Interface Edits in a Nanobody Designed Against Bacilliredoxin SAR1441

The target was the bacilliredoxin SAR1441 of Staphylococcus aureus.

Target sequence: MNAYDAYMKEIAQQMRGELTQNGFTSLETSEEVSEYMNQVNADDTTFVVINSTCGCAAGLARPAAVAVATQNEHRPTNTVTVFAGQDKEATATMREFIQQVPSSPSYALFKGRDLVYFMPREFIEGRDINDIAMDLKDAFDENCK

Starting nanobody (VHH) sequence: EVQLVESGGGLVQPGGSLRLSCAASGFTSSSNVFSWVRQAPGKGLEWIGRILYDGTTNYNPSLESLVTISRDNSKNTLYLQMNSLRAEDTATYYCARERPGFVDPLRRLDYWGQGTTVTVSS

Folding the sequences together gives this model.
Amino acid sequence: MNAYDAYMKEIAQQMRGELTQNGFTSLETSEEVSEYMNQVNADDTTFVVINSTCGCAAGLARPAAVAVATQNEHRPTNTVTVFAGQDKEATATMREFIQQVPSSPSYALFKGRDLVYFMPREFIEGRDINDIAMDLKDAFDENCK
Amino acid sequence: EVQLVESGGGLVQPGGSLRLSCAASGFTSSSNVFSWVRQAPGKGLEWIGRILYDGTTNYNPSLESLVTISRDNSKNTLYLQMNSLRAEDTATYYCARERPGFVDPLRRLDYWGQGTTVTVSS
């Protein structure tokens, strides 16, 4: 690995850190995604952030997810993330579980193996962060109890 | 204090046009999504379409040629324009606030108006 590739991995690790420092598990290989998702219990809720390098992920998707996941009364059992564009195989494998039109950034919420919530990029980009957080709060309050 | 109030229903002849209105008030979010839904007598609910906060619309493909949804954010009002009406368009028409993202349709529409009745008859 050359010095440029090492530097670019460091930049991506900083973006991952916004989530992992707040309780999210970063799933970075197809195997990690499969093992994690296949081991969840039927009553568990799993919140997935599809991370991205774009400005709306940095300014909206990650901060809103962190705020609700750390502050809401009703919280998912599991909080995980895959990084679109950086960890392509992990992202593709997670999208096989989601089975929605690919979108990044995006949010998914599972109850057991069932998708109960999916917020694609078009409902993140260009919005007030508080509106996004309120929508996520509604999803958590309805599904994580 | 959250309210959706439909108006503009009534009797119209086949081939006619009608514009329904829905006045929205009391919502705290600045980026609400709204849907129009109808229920013909003795039938289930039929989703007509939605309008996003930026004016983007999505329609039920079976109704797309018959209807146009618009909004006037300065008046907190959304509209349903219906043209070339037929007897089968007789229904109660509702507007509802949509929470995008919920997979279950029953959870997606959380606030409903009382409805306005459209009767298409000669």
């Amino acid at each position: 690995m050359n010095a440029y590739d090492a530097y670019m991995k460091e930049i991506a690790q900083q973006m991952r850190g916004e989530l992992t420092q707040n309780g999210f598990t970063s799933l970075e290989t197809s195997e990690e995604v499969s093992e994690y998702m296949n081991q969840v219990n039927a009553d568990d809720t799993t919140f997935v952030v599809i991370n991205s390098t774009c400005g709306c992920a940095a300014g909206l998707a990650r901060p809103a997810a962190v705020a609700v996941a750390t502050q809401n009364e009703h919280r998912p059992t599991n909080t995980v993330t895959v990084f679109a564009g950086q960890d392509k195989e992990a992202t593709a494998t997670m999208r096989e579980f989601i089975q929605q039109v690919p979108s990044s950034p995006s949010y998914a919420l599972f109850k057991g193996r069932d998708l109960v919530y999916f917020m694609p990029r078009e409902f993140i980009e260009g919005r007030d962060i508080n509106d996004i957080a309120m929508d996520l709060k509604d999803a958590f309050d309805e599904n994580c109890k | 204090e959250v309210q959706l109030v439909e108006s503009g229903g009534g009797l119209v002849q086949p081939g006619g046009s009608l514009r329904l209105s829905c006045a929205a008030s009391g919502f705290t979010s600045s980026s609400n999504v709204f849907s129009w839904v109808r229920q013909a007598p003795g039938k289930g609910l039929e989703w007509i379409g939605r309008i996003l906060y930026d004016g983007t619309t999505n329609y039920n493909p079976s109704l797309e040629s018959l209807v146009t949804i618009s909004r006037d954010n300065s008046k907190n009002t959304l509209y349903l324009q219906m043209n070339s009406l037929r007897a089968e368009d007789t229904a109660t028409y509702y507007c509802a606030r949509e929470r995008p993202g919920f997979v279950d349709p029953l959870r997606r529409l959380d606030y409903w108006g009382q409805g306005t009745t459209v009767t298409v008859s000669s």

Residues were numbered sequentially along each chain, not by an antibody scheme. The target site comprised a strand (Leu115 to Met119), helical Glu122 and Phe123, the loop residue Arg127, and an acidic helical face running from Asp131 to Asn143. Initially, the binder's CDR1 hydrogen-bonded to Asp131, its CDR2 rested against Phe123, and its CDR3 paired with the strand while reaching the acidic face. All structures and binding outcomes described here were computed, and none was measured.

1. With Val33→Leu/Gly101→Leu/Phe102→His applied, predicted binding was greatly reduced. In the starting design, binder Val33 touched target Phe123, Gly101 shared a backbone hydrogen bond with target Phe118, and Phe102 lay against target Tyr117, Asp138, Ala139 and Glu142. The candidate could not be placed reliably, and no single edit could be blamed. The starting design remained the parent, the best design so far.

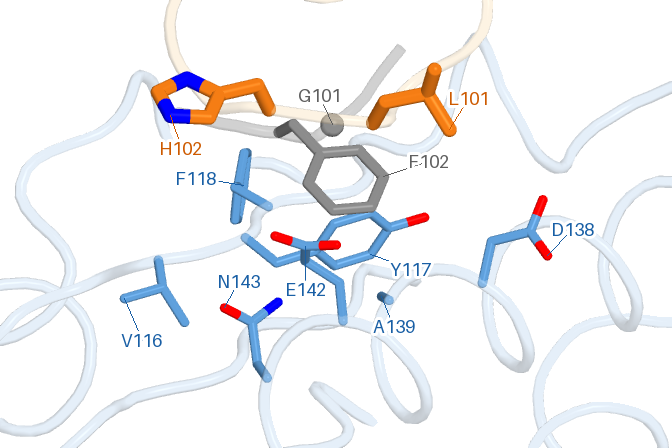
Binder Phe102→His/Gly101→Leu near target Tyr117, Phe118 and Glu142, with old side chains gray, new ones orange and target residues blue. Dashes in these pictures mark polar contacts in a single prediction; some don't hold up in repeat predictions, and the text doesn't count them.

2. Modelled binding after Val103→Leu moved slightly upward relative to the parent. This CDR3 position kept its contacts with target Leu115, Val116 and Tyr117 but lost its backbone hydrogen bond to Val116, while binder Pro100 gained contact with target Asp135. The strand apparently accepted either aliphatic side chain. This candidate became the parent.

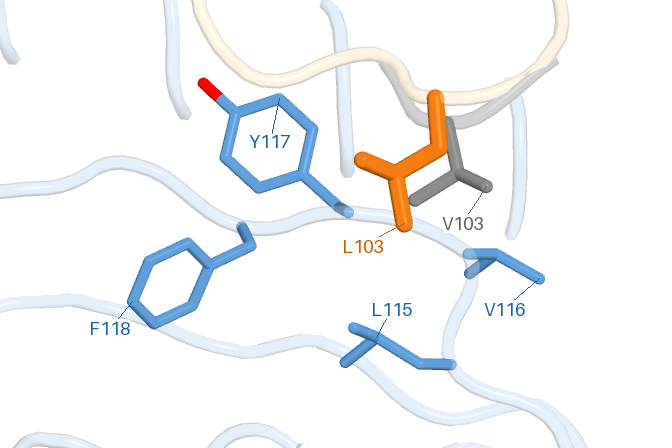
Binder Val103→Leu beside target Leu115, Val116, Tyr117 and Phe118.

3. The Gly101→Arg edit severely compromised predicted affinity. Glycine had paired the CDR3 backbone with target Phe118, whereas arginine yielded no dependable binding geometry. Although a positive charge might seem suited to an acidic site, so close an approach of two backbones probably left no room for a large side chain. The edit was discarded.

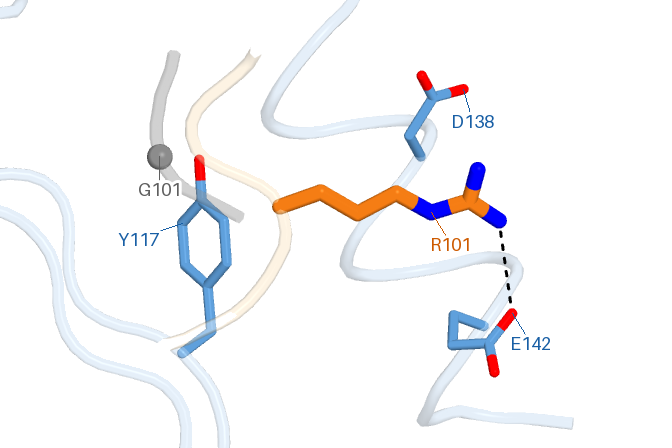
Binder Gly101→Arg near target Tyr117, Asp138 and Glu142, with the old binder superimposed on the new pose.

4. The complex bearing Pro100→Ile was predicted to be far tighter than that of the parent. Like proline, isoleucine at this CDR3 position touched target Phe123 and made a backbone hydrogen bond to target Tyr117, but it exchanged contact with target Asp135 for Met119. A branched hydrocarbon plausibly suited this nonpolar patch better. Elsewhere, binder Thr28 and Tyr53 gained contacts with target Met134 and Phe123, respectively, and binder Arg99 formed a salt bridge with target Asp138, although binder Ser31, Val33 and Leu52 each lost a contact. Ile100 was carried forward alongside Leu103.

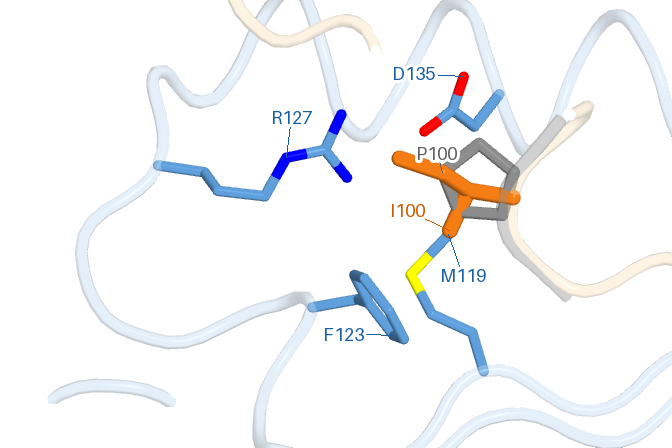
Binder Pro100→Ile among target Met119, Phe123, Arg127 and Asp135.

5. The candidate carrying Phe102→Trp underperformed the parent in predicted binding. The larger CDR3 ring retained all of phenylalanine's partners, reached target Asn143 and hydrogen-bonded to target Asp138. A close approach of like charges between binder Asp110 and target Asp138 also disappeared. These seemingly favorable changes did not explain the decline, and the parent was retained.

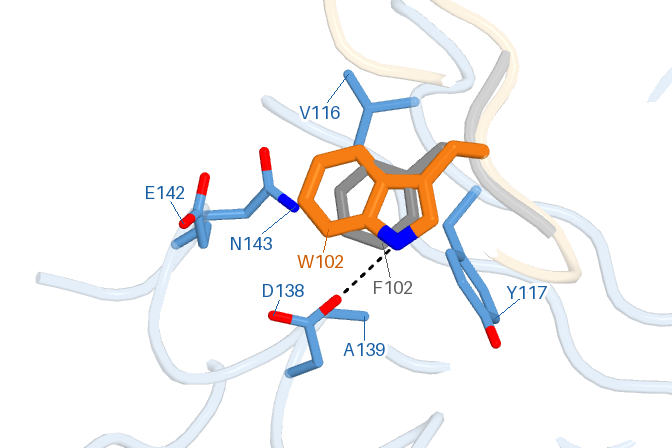
Binder Phe102→Trp against target Tyr117, Asp138, Glu142 and Asn143.

6. It appeared that Ser29→Asn/Arg50→Phe/Ile100→Tyr left computed affinity much lower. In CDR1, Asn29 replaced serine's hydrogen bond to target Asp131 with one to Asp135. In CDR2, Phe50 lost arginine's marginal contact with target Phe123. Binder Tyr100 still touched Phe123, but traded target Met119 for Pro120 and lost the backbone hydrogen bond to target Tyr117. The ring may have fitted poorly, although its effect was not isolated. None of the edits was kept.

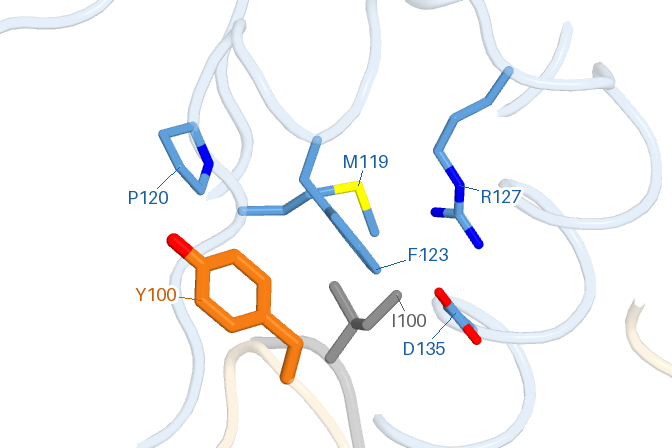
Binder Ile100→Tyr near target Met119, Pro120 and Phe123.

7. With Phe102→Gln applied, predicted binding was roughly maintained. The ring's packing against target Tyr117 and the acidic helix gave way to a hydrogen bond with target Glu142, and binder Ser31 regained packing against target Arg127. A polar interaction could apparently substitute for aromatic contact here. The parent was unchanged.

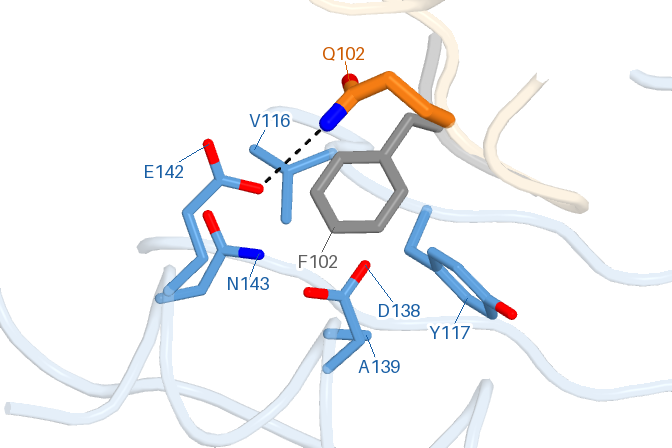
Binder Phe102→Gln beside target Tyr117, Asp138 and Glu142.

8. According to the model, binding after Gly101→Phe moved sharply downward. The parent's backbone pairing with target Phe118 gave way to an uncertain placement of the binder. Since aromatic and charged replacements fared alike, the likely cause was bulk or the loss of glycine's backbone freedom. Glycine was retained.

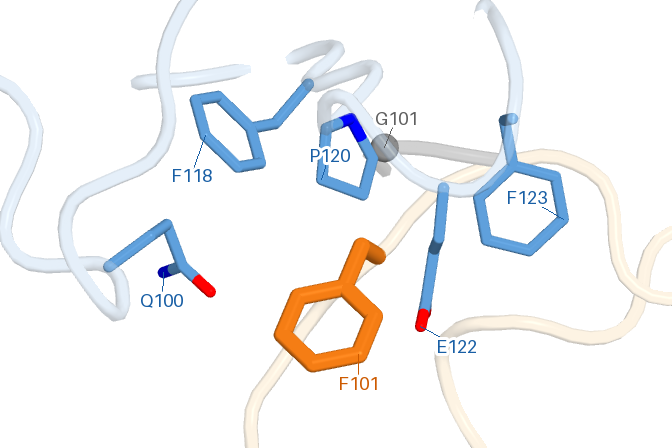
Binder Gly101→Phe near target Phe118, Pro120 and Phe123, with the old binder superimposed on the new pose.

9. The Phe102→Gly edit greatly weakened predicted affinity. Glycine only grazed target Tyr117 and gave up the ring's helix contacts, while binder Ser30 lost its hydrogen bonds to target Asp131 and binder Thr28 left target Met134. Unlike glutamine, glycine offered no polar side chain in exchange, which may account for the difference. The edit was not adopted.

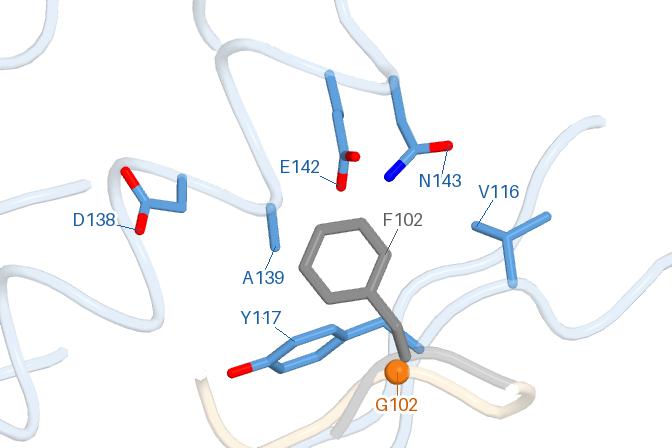
Binder Phe102→Gly with target Tyr117, Asp138, Ala139 and Glu142.

10. The complex bearing Ser29→Lys/Phe102→Trp/Leu103→Val was expected to be slightly tighter than that of the parent. Binder Lys29 exchanged serine's hydrogen bond for packing against target Asp131, Met134 and Asp135 and a salt bridge to Asp135, despite lying near the positive target Arg127. Binder Trp102 added contact with target Asn143, and binder Val103 restored the backbone hydrogen bond to target Val116. Lysine plausibly complemented the acidic helix, but it was never tested alone, and tryptophan alone had been unfavorable. All three edits passed into the new parent.

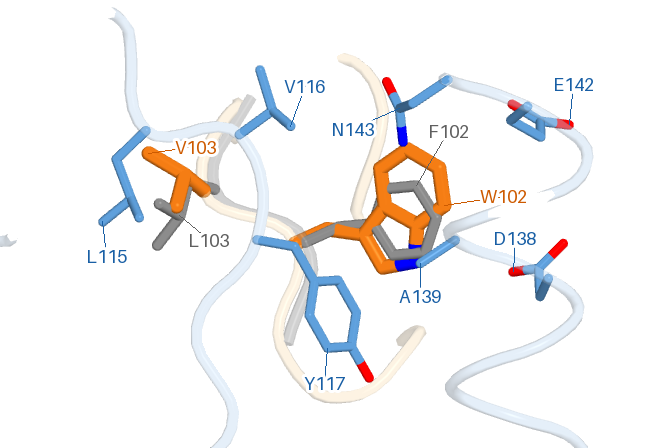
Binder Phe102→Trp/Leu103→Val beside target Leu115, Val116, Tyr117 and Asn143.

11. The set Lys29→Ser/Ile100→Pro/Trp102→Tyr fell far short of the parent in modelled binding. Binder Ser29 lacked the salt bridge to target Asp135, and Pro100 no longer reached target Met119. Binder Tyr102 packed against only target Tyr117 and Glu142, hydrogen-bonding to the latter. The salt bridge from binder Arg99 to target Asp138 also disappeared. Several of these losses may have contributed, and the parent stood.

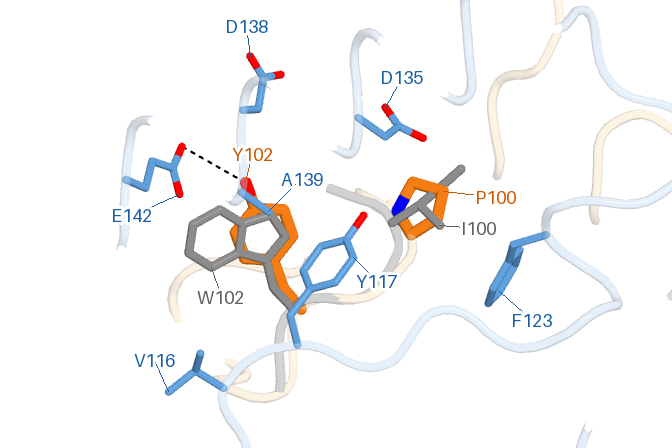
Binder Trp102→Tyr/Ile100→Pro near target Tyr117, Phe123, Asp135 and Glu142.

12. It seemed that Trp102→Tyr left predicted affinity about where it was. Tyrosine gave up tryptophan's packing along the helix, but kept target Tyr117 and hydrogen-bonded to target Asp138. This suggested that the preceding decline arose from the edits at binder positions 29 and 100, or from their combination with tyrosine. The parent kept Trp102.

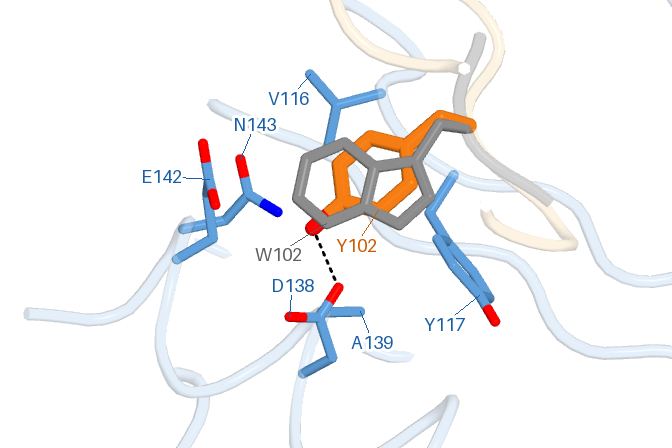
Binder Trp102→Tyr against target Tyr117, Asp138, Glu142 and Asn143.

13. With Val103→Leu applied to this parent, computed binding was essentially maintained. Leucine again touched target Leu115, Val116 and Tyr117 without valine's backbone hydrogen bond, and binder Trp102 lost contact with target Asn143. Leucine's earlier slight advantage thus appeared to depend on context, and valine stayed.

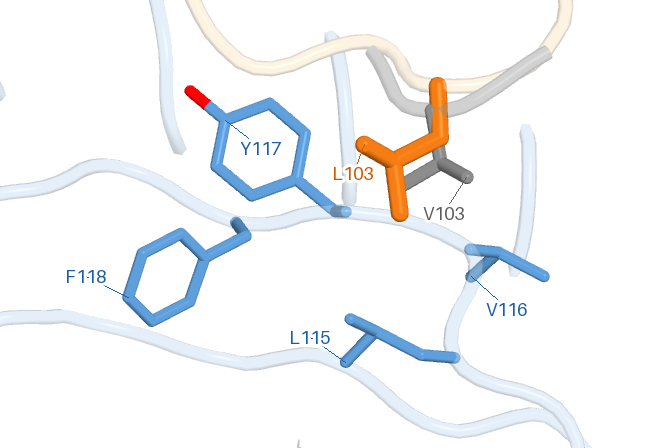
Binder Val103→Leu along the target strand from Leu115 to Phe118.

14. Modelled binding after Lys29→Ser/Ile100→Pro/Trp102→Pro moved far below that of the parent. Binder Ser29 lost the salt bridge to target Asp135, and Pro102 merely brushed target Val116 in place of tryptophan's broad contact, although Pro100 still touched target Met119 and Phe123. The binder shifted, its Ser31 losing hydrogen bonds to target Asp131 and its Leu52 leaving target Phe123. Prolines on both sides of Gly101 may have distorted CDR3, but the individual effects were not separated. The candidate was set aside.

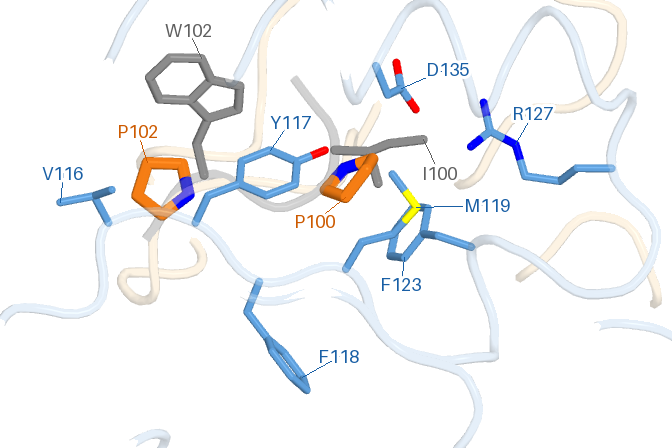
Binder Ile100→Pro/Trp102→Pro near target Val116, Tyr117, Met119 and Phe123.

The best design overall was candidate 10, which differed from the start by Ser29→Lys/Pro100→Ile/Phe102→Trp. It was predicted to bind far better than the starting design, through a confidently modelled interface.

Final sequence: EVQLVESGGGLVQPGGSLRLSCAASGFTKSSNVFSWVRQAPGKGLEWIGRILYDGTTNYNPSLESLVTISRDNSKNTLYLQMNSLRAEDTATYYCARERIGWVDPLRRLDYWGQGTTVTVSS

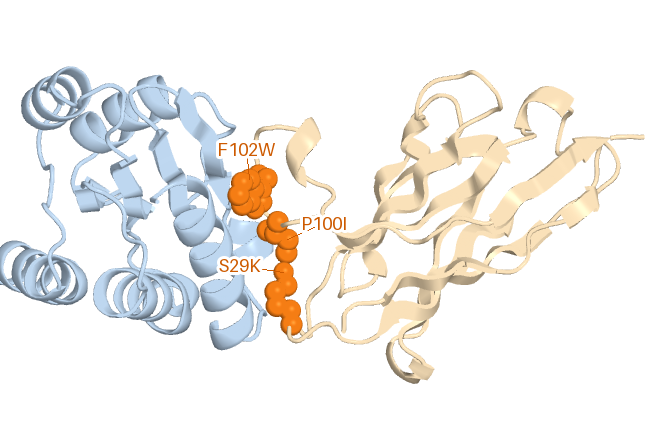
The whole final complex, with the target pale blue, the binder pale orange and the side chains that differ from the start as orange spheres.

Taken together, the predictions favored a CDR3 lying closely along the target strand. At binder position 100 they favored isoleucine against target Met119 and Phe123, the only large gain from a single edit. Position 101 was best left as glycine, paired with target Phe118, and position 103 accepted valine or leucine. Position 102 appeared to need a side chain able to pack against or hydrogen-bond to the acidic helix: phenylalanine, glutamine, tyrosine and tryptophan each served in some setting, although more contacts did not guarantee improvement.

Around this core, the favored design set binder Arg99 and Arg107 against the target's acidic face, and binder Leu52 and Tyr53 against target Phe123. Binder Ser30 and Ser31 hydrogen-bonded to target Asp131, and binder Lys29, supported only in combination, paired with target Asp135. The predictions disfavored bulky residues at position 101, glycine at 102, and the combinations that put tyrosine or proline at 100 or proline at 102.